# Refining a minibinder against autoinducer 2-degrading protein

The starting design is a 76-residue minibinder whose three helices lie against strands and loops of its target, the autoinducer 2-degrading protein from Spirochaetaceae. All structures and binding outcomes here are computer predictions, not measurements.

Target sequence: MIAKPSQLSYRIGMEVRVVTICVKPEYYDQFEEVTAKNHAASLEEPGVVRFDVLKDEQNPGVYALYEMYRDSGAILAHKESRHYKAWRDQVEPMMEHPRHGMDFTLLYPEKTGKD

Starting binder: MSEKAEMLKIFLRISKRYSELAKELKEKGEDTDANRDATMLHHQYHQARMKFHKTVGEDDYREAMRENRKENEEKQ

Co-folded model of the target and the binder:
């Protein structure tokens, strides 16, 4: 049995990660400052389509990163970058516990405007 | 035990379980990404923390968290 290209292509299309981060109260401002730098550098990566930093309006100190990548290779490239590693090492001590990532395949929109 | 103390105890216990799972996964060369148990624990932690934080307010939340960290350091 031969797998259809459209099924394989659809499942390996754009990938979204949503990363939830709980920050210790004494680090709110520093976390935001360091994360702003990682956001700017991440948008320079050719494989990064979107990199939003979100703040939970009901829960002070809770943040989400909405990250959209062209493919899984782009995710690997991001994690190997100097700006990611610098961010990681600076913010991990600021977290109440290890951050949590969820992976999604982009279903809608079918185009992001950067395609 | 006061309602505040009980709520604090609950969400910190969930946080500890999540951190222990994250450590176990890392030792296996894995992480919490897409791990079903980690996702469930993280959601439970978020809900419990949100309820505690909303109940006591920002200042009391910060004080409770600071006191809890100090106590844990003294037990090490």
């Amino acid at each position: 049995m031969i797998a259809k290209p459209s099924q394989l292509s659809y499942r390996i299309g754009m990938e979204v990660r949503v990363v939830t981060i709980c920050v210790k109260p004494e680090y709110y401002d520093q976390f935001e400052e360091v994360t702003a730098k990682n956001h700017a550098a991440s948008l320079e990566e050719p494989g990064v389509v979107r990199f939003d930093v979100l703040k939970d309006e009901q829960n002070p100190g809770v943040y989400a990163l909405y990250e959209m990548y062209r493919d899984s290779g782009a995710i690997l490239a991001h994690k190997e970058s100097r700006h990611y590693k610098a961010w990681r090492d600076q913010v991990e001590p600021m977290m109440e516990h290890p951050r949590h990532g969820m992976d999604f395949t982009l279903l809608y929109p079918e185009k992001t405007g950067k395609d | 035990m006061s309602e505040k103390a009980e709520m604090l105890k609950i969400f910190l216990r969930i946080s500890k379980r999540y951190s222990e799972l994250a450590k176990e996964l890392k030792e296996k060369g894995e992480d919490t990404d897409a791990n079903r148990d980690a996702t469930m624990l993280h959601h439970q932690y978020h809900q419990a923390r949100m309820k505690f934080h909303k109940t006591v307010g920002e200042d009391d939340y910060r004080e409770a968290m600071r006191e809890n960290r100090k106590e844990n350091e003294e037990k090490q």

On the binder's first helix, Ser15, Tyr18 and Ala22 meet the target around His97 and Pro98. Asp33, in the following loop, forms a salt bridge with target Arg17. The second helix sets His42, Tyr45 and His46 against target strand residues Thr20, Cys22, Val62 and His100, while its Arg49 hydrogen-bonds to the backbone of target Pro60. The third helix rests by target Pro25 and Glu26.

Each candidate makes one or two swaps in the template, meaning the best binder so far, and is compared with it.

## Candidate 1: A34K and R69F

With A34K and R69F, the binder is predicted to bind better. In its loop, Ala34 only grazes target Gly101, whereas Lys34 reaches target Asp103 for a salt bridge. On the third helix, Phe69 trades arginine's salt bridge with target Glu26 for packing against target Lys24 and Glu96. Binder Tyr45 and Arg49 also gain polar contacts with that Glu96. Either swap could be responsible, and both enter the template.

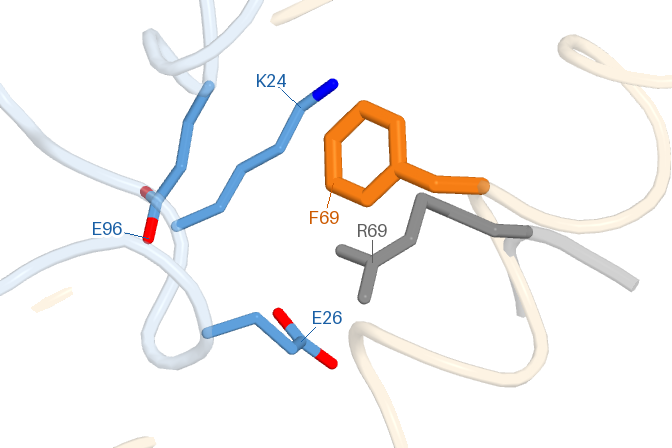
R69F, with the old side chain in gray, the new one in orange, and target Lys24, Glu26 and Glu96 in blue. In every panel, a dashed line is a polar contact in that particular model; the discussion ignores those that don't recur across predictions.

## Candidate 2: H42F

The H42F variant is modelled to engage the target more strongly than the template does. Both rings pack from the second helix against target Thr20 and His100, so the partners are unchanged. Phenylalanine is less polar and may simply be easier to bury there. The swap is kept.

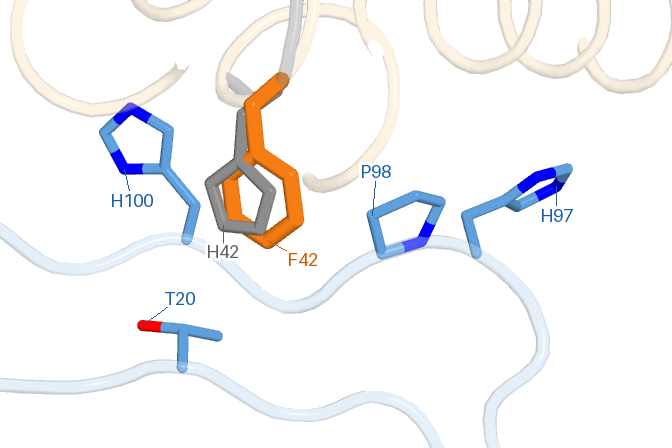
H42F beside target Thr20, His97, Pro98 and His100.

## Candidate 3: H46F

What H46F does, basically, is give predicted binding a large boost. One turn along the same helix, His46 rests on target Val62, while Phe46 also covers target Thr20 and Cys22. A hydrophobic ring probably fills this largely nonpolar strand surface better. Phe46 joins the template.

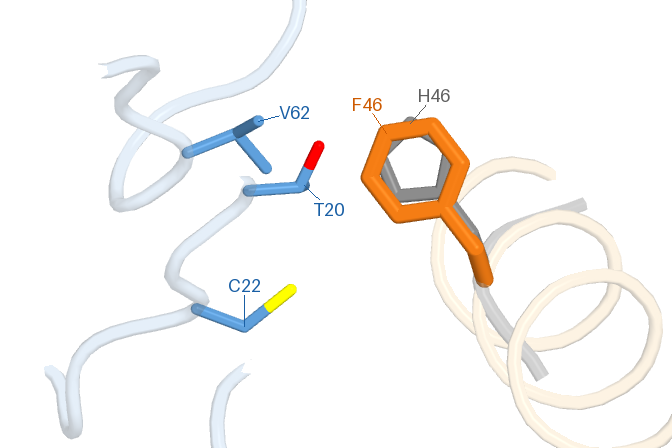
H46F beside target Thr20, Cys22 and Val62.

## Candidate 4: S15Y and T39N

The S15Y and T39N mutant looks like a long step backward in the prediction. Binder Asn39 keeps threonine's hydrogen bond to target His100 but loses its packing. Binder Tyr15 bonds to the backbone of target Glu96, while nearby binder Tyr18 loses its hold on target Pro98 and Arg99. Bulk at position 15 may displace the first helix, though the swaps cannot be judged separately. Neither is kept.

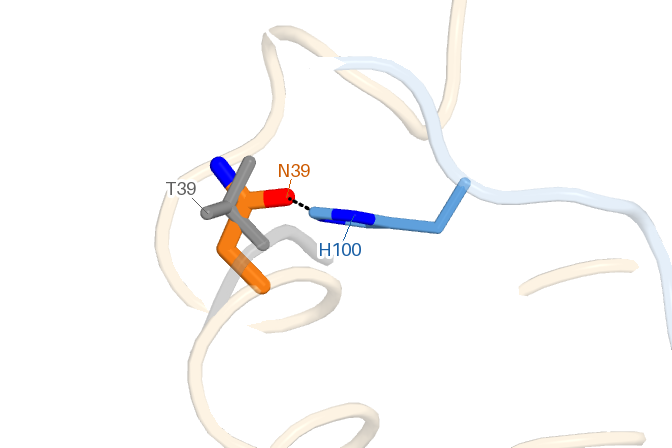
T39N beside target His100.

## Candidate 5: R49E and R62I

If R49E and R62I are made, the binder is expected to bind far worse. In the template, Arg49 pairs with target Glu96, and Arg62 hydrogen-bonds to the backbone of target Pro25. The variant cannot be placed reliably, so its contacts are unknown, but repulsion between binder Glu49 and target Glu96 could contribute. The template stands.

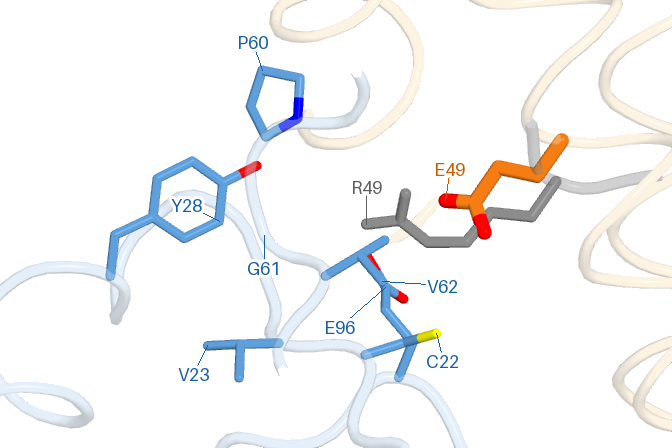
R49E with target Cys22, Val23, Tyr28, Pro60, Gly61, Val62 and Glu96.

## Candidate 6: S15G

The S15G variant is predicted to hold the target more tightly than the template does. Binder Ser15 leans on target His97, whereas Gly15 hydrogen-bonds to it through the backbone. Glycine usually destabilizes a helix, but here the missing side chain may allow a closer approach. It is carried forward.

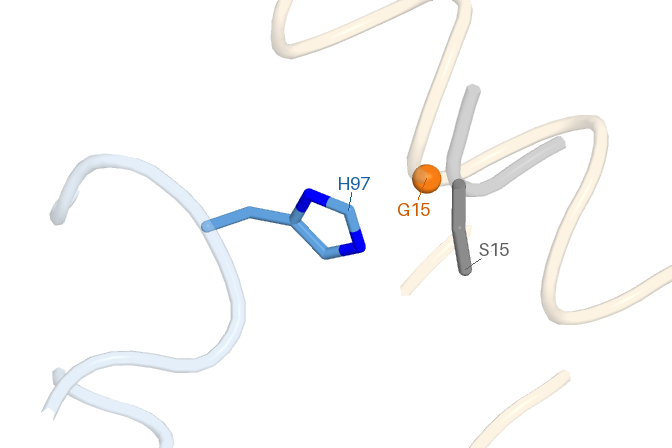
S15G beside target His97.

## Candidate 7: R49A

What R49A does is sharply reduce computed binding. Binder Arg49 lies against target Cys22, bonds to the backbone of target Pro60 and pairs with target Glu96. Alanine is too short and nonpolar for those jobs, and no trustworthy bound structure emerges. Losing this arginine is thus costly even without reversing the charge, and it stays.

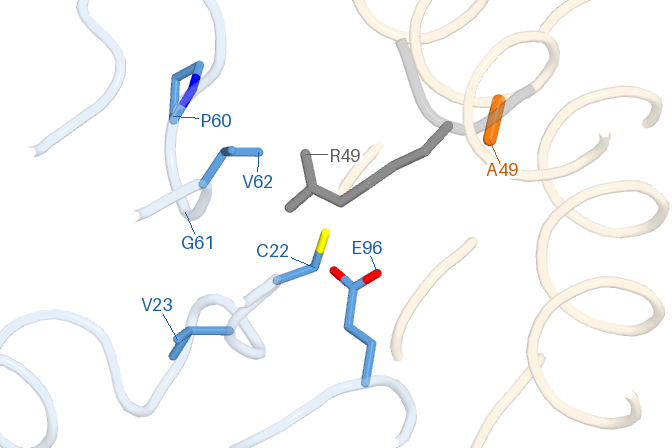
R49A, laid onto the template's pose, with target Cys22, Val23, Pro60, Gly61, Val62 and Glu96.

## Candidate 8: Y61K

Honestly, the Y61K mutant looks like a step backward for predicted binding. On the third helix, Tyr61 sits against target Pro25 and hydrogen-bonds to target Glu96. Lysine only brushes target Pro60, suggesting that a flexible chain substitutes poorly for the ring and its hydroxyl. The template keeps Tyr61.

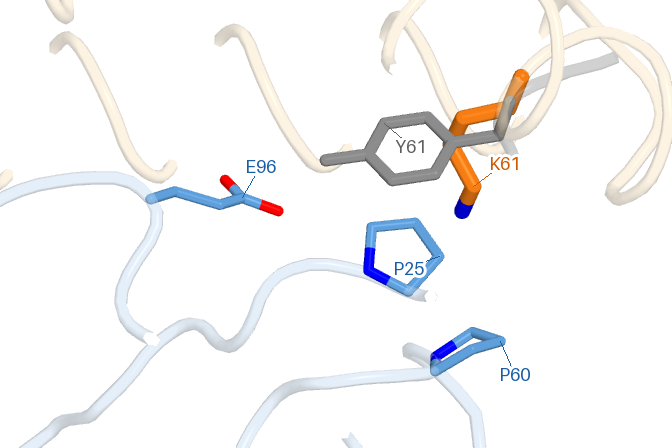
Y61K with target Pro25, Pro60 and Glu96.

## Candidate 9: F42V

If F42V is made, the binder is predicted to bind much worse. Valine still touches target His100 but no longer reaches target Thr20, and binder Gly15 and Ser19 lose their hydrogen bonds to target His97. Taken with H42F, this suggests the site needs size as well as hydrophobicity. Phe42 remains in the template.

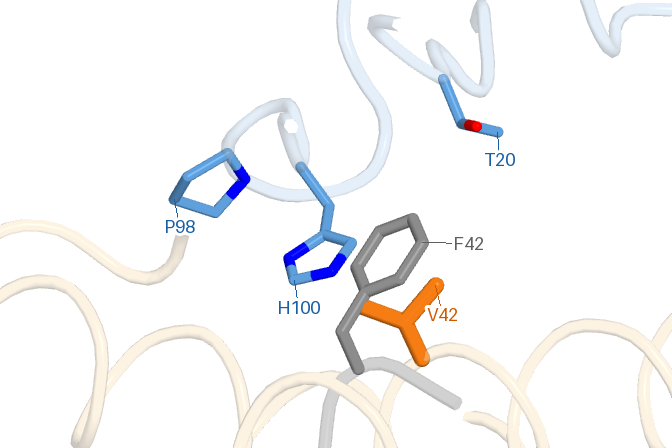
F42V with target Thr20, Pro98 and His100.

## Candidate 10: G15T and E73H

The G15T and E73H variant is modelled to engage the target far less strongly than the template does. Binder His73 removes a negative charge near target Glu26 and contacts target Lys24 and Pro93. However, binder positions 15 and 19 lose their hydrogen bonds to target His97. Crowding at position 15 would fit the serine, glycine and tyrosine results, but neither swap is isolated. Both are dropped.

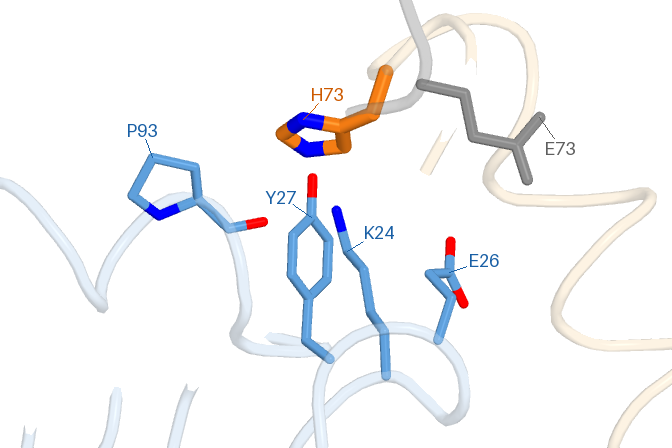
E73H with target Lys24, Glu26, Tyr27 and Pro93.

## Candidate 11: D33Q

Basically, D33Q cuts predicted binding steeply. Binder Asp33 pairs with target Arg17, nestles against target His100 and Gly101, and bonds to the latter's backbone. The longer, neutral glutamine finds no lasting partner, and the salt bridge from binder Lys34 to target Asp103 disappears too. Aspartate seems to anchor this loop, and it stays.

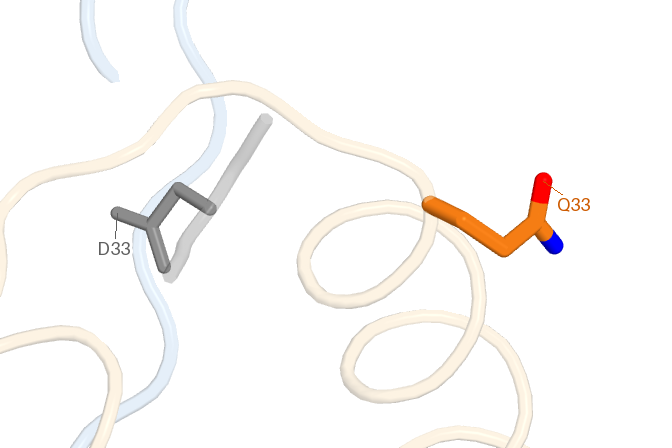
D33Q, with the old binder laid onto the new pose and no target residue close enough to draw.

## Candidate 12: T32H and M65T

The T32H and M65T mutant looks like an improvement in modelled binding. In the binder's loop, Thr32 skims target His100, whereas His32 hydrogen-bonds to the backbone of target Arg99. On the third helix, Thr65 gives up methionine's packing against target Pro25 and Glu96, while binder Glu58 settles against target Tyr28. The credit cannot be divided, and both swaps enter the template.

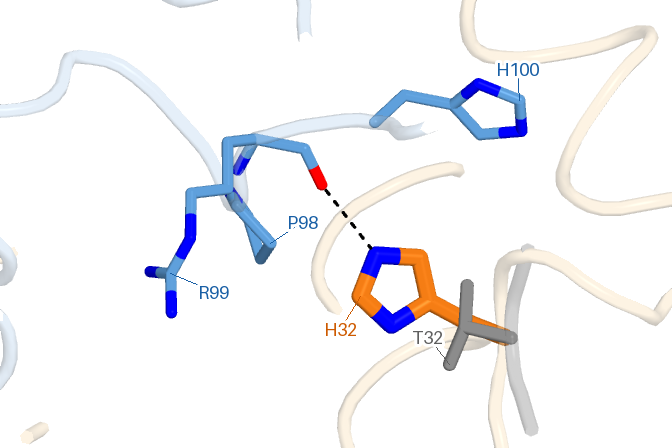
T32H with target Pro98, Arg99 and His100.

## Candidate 13: Y18L

With Y18L, the binder is expected to bind worse. Leucine keeps contact with target His97 but loses the packing against target Pro98 and the hydrogen bonds to the target backbone at Pro98 and Arg99. This loop apparently suits a ring tipped with a hydroxyl, so the template retains Tyr18.

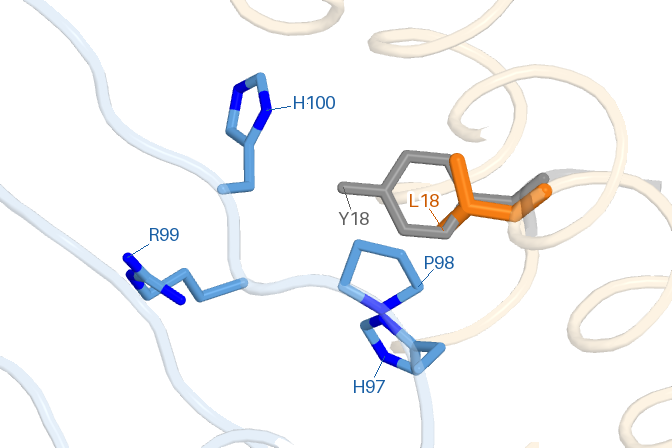
Y18L with target His97, Pro98, Arg99 and His100.

## Candidate 14: R62K

The R62K variant is predicted to engage the target about as strongly as the template does. Lysine loses arginine's hydrogen bond to the backbone of target Pro25 but lies against both that residue and target Glu26. The new packing may compensate, or the bond may matter little. The template is unchanged.

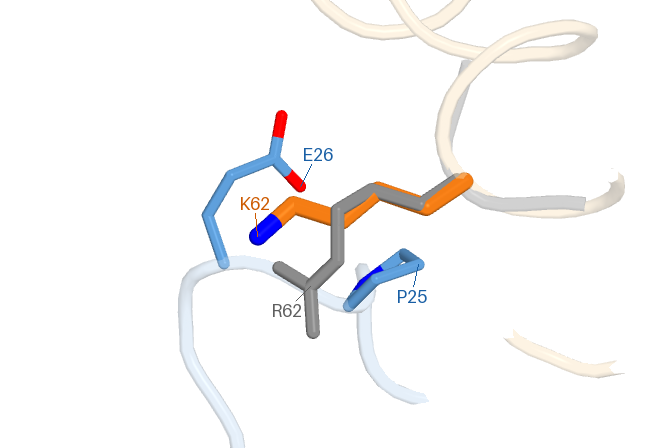
R62K beside target Pro25 and Glu26.

## Candidate 15: Y45W

What Y45W does is reduce computed binding. Binder Tyr45 rests on target Cys22 and His97 and hydrogen-bonds to target Glu96. Tryptophan touches the same residues without that bond, and binder Arg49 stops packing against target Glu96. A larger ring seems a poor exchange for the hydroxyl, and the swap is dropped.

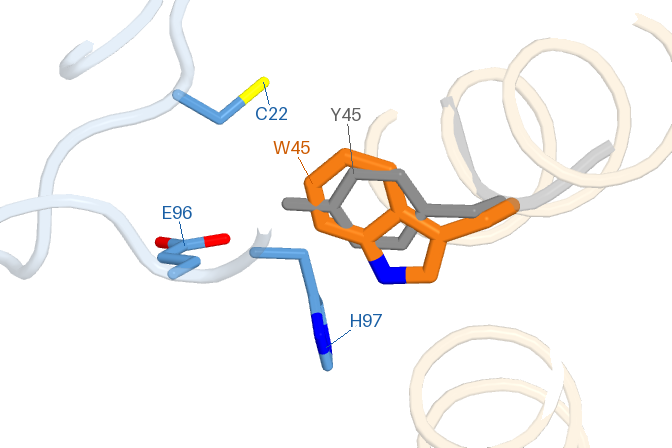
Y45W beside target Cys22, Glu96 and His97.

## Candidate 16: Y45W and Y61F

Honestly, the Y45W and Y61F mutant looks like a setback in the prediction. Neither new ring hydrogen-bonds to target Glu96, binder Phe61 slips off target Pro25, and binder Glu58 leaves target Tyr28. Since Y45W is unfavorable alone, the cost of Y61F is unclear. Both tyrosines stay.

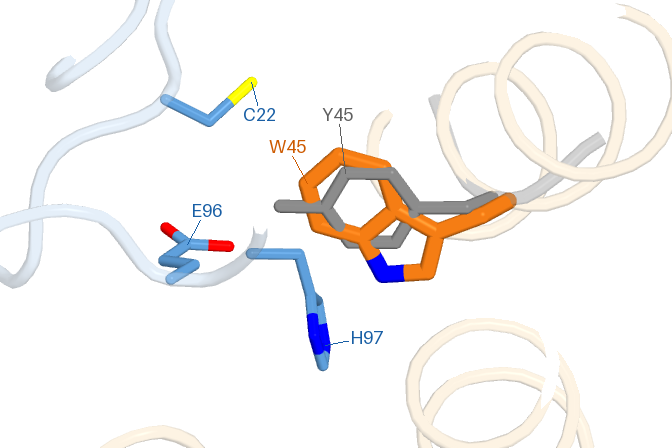
Y45W in the double swap, with target Cys22, Glu96 and His97.

## Candidate 17: E74A

If E74A is made, the binder is predicted to bind about equally well. Near the end of the third helix, neither glutamate nor alanine makes a persistent target contact, which probably explains the indifference. The template keeps Glu74.

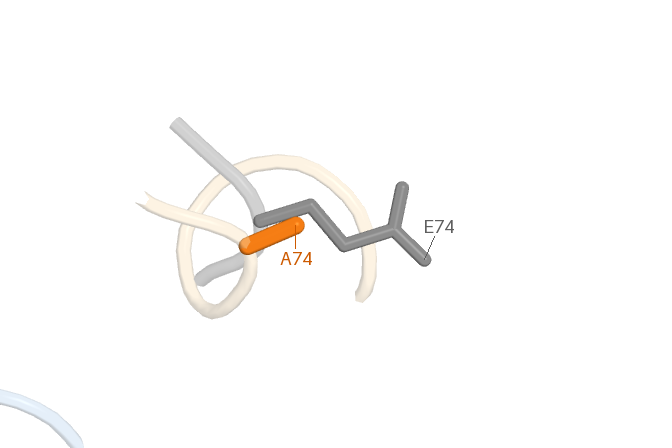
E74A, with no target residue near enough to draw.

## Candidate 18: R66K

The R66K variant is modelled to hold the target about as firmly as the template does. The swap preserves a positive charge on the third helix, and neither side chain settles on the target. It is not adopted.

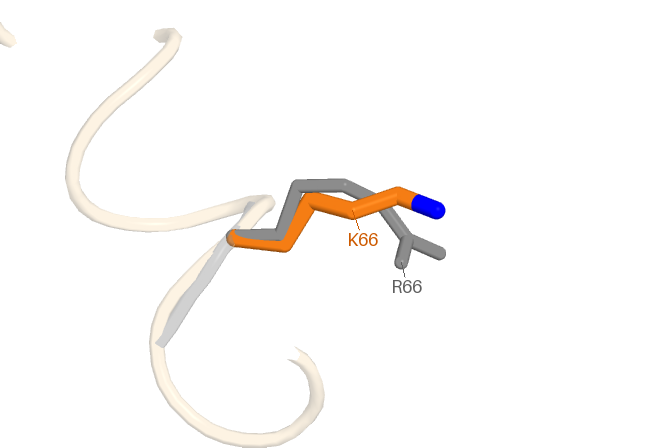
R66K, with no target residue within drawing range.

## Candidate 19: R49E and Y61F

What R49E and Y61F do together is greatly weaken predicted binding. In the template, Arg49 and Tyr61 both make polar contacts with target Glu96, while the variant has no dependable bound arrangement to inspect. Given R49A, losing the arginine could be explanation enough. Neither swap is kept.

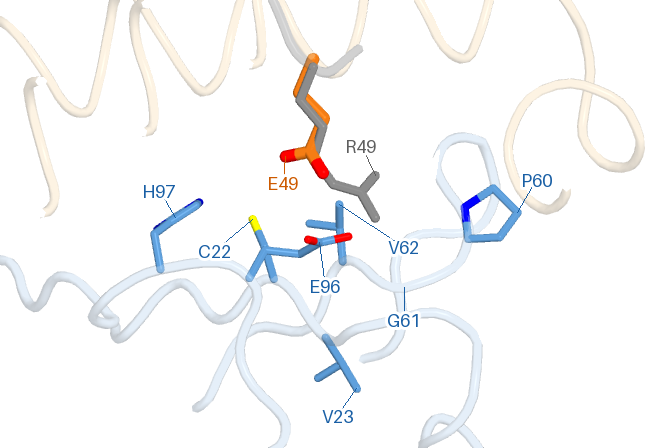
R49E with target Cys22, Val23, Pro60, Gly61, Val62, Glu96 and His97.

## The final design

The best design is candidate 12, which carries S15G, T32H, A34K, H42F, H46F, M65T and R69F. It is predicted to bind far better than the start, and its interface is modelled with confidence.

Final binder: MSEKAEMLKIFLRIGKRYSELAKELKEKGEDHDKNRDATMLFHQYFQARMKFHKTVGEDDYREATRENFKENEEKQ

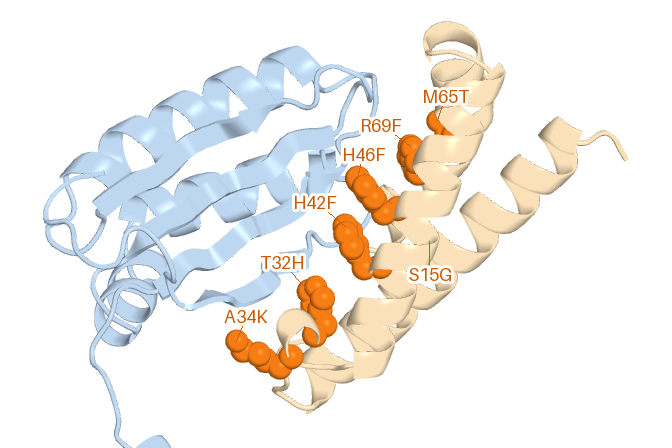
The whole final complex, with the target in pale blue, the binder in pale orange and side chains that differ from the start as orange spheres.

## What this target wants from a binder

The predictions favor large nonpolar rings at binder positions 42 and 46, covering target Thr20, Cys22, Val62 and His100. They also favor charged anchors, with binder Arg49 facing target Glu96 and binder Asp33 facing target Arg17. Tyrosines at binder positions 18, 45 and 61 combine packing with hydrogen bonds to the target's loops, and glycine fares best at position 15. Binder Lys34 with Phe69, and His32 with Thr65, are supported only as pairs.

The predictions argue against removing either anchor, shrinking binder position 42, enlarging 45, or giving up the ring at 18 or 61. Bulk at 15 is probably unwelcome too. Lysine at 62 or 66 and alanine at 74 are tolerated, but bring no predicted gain.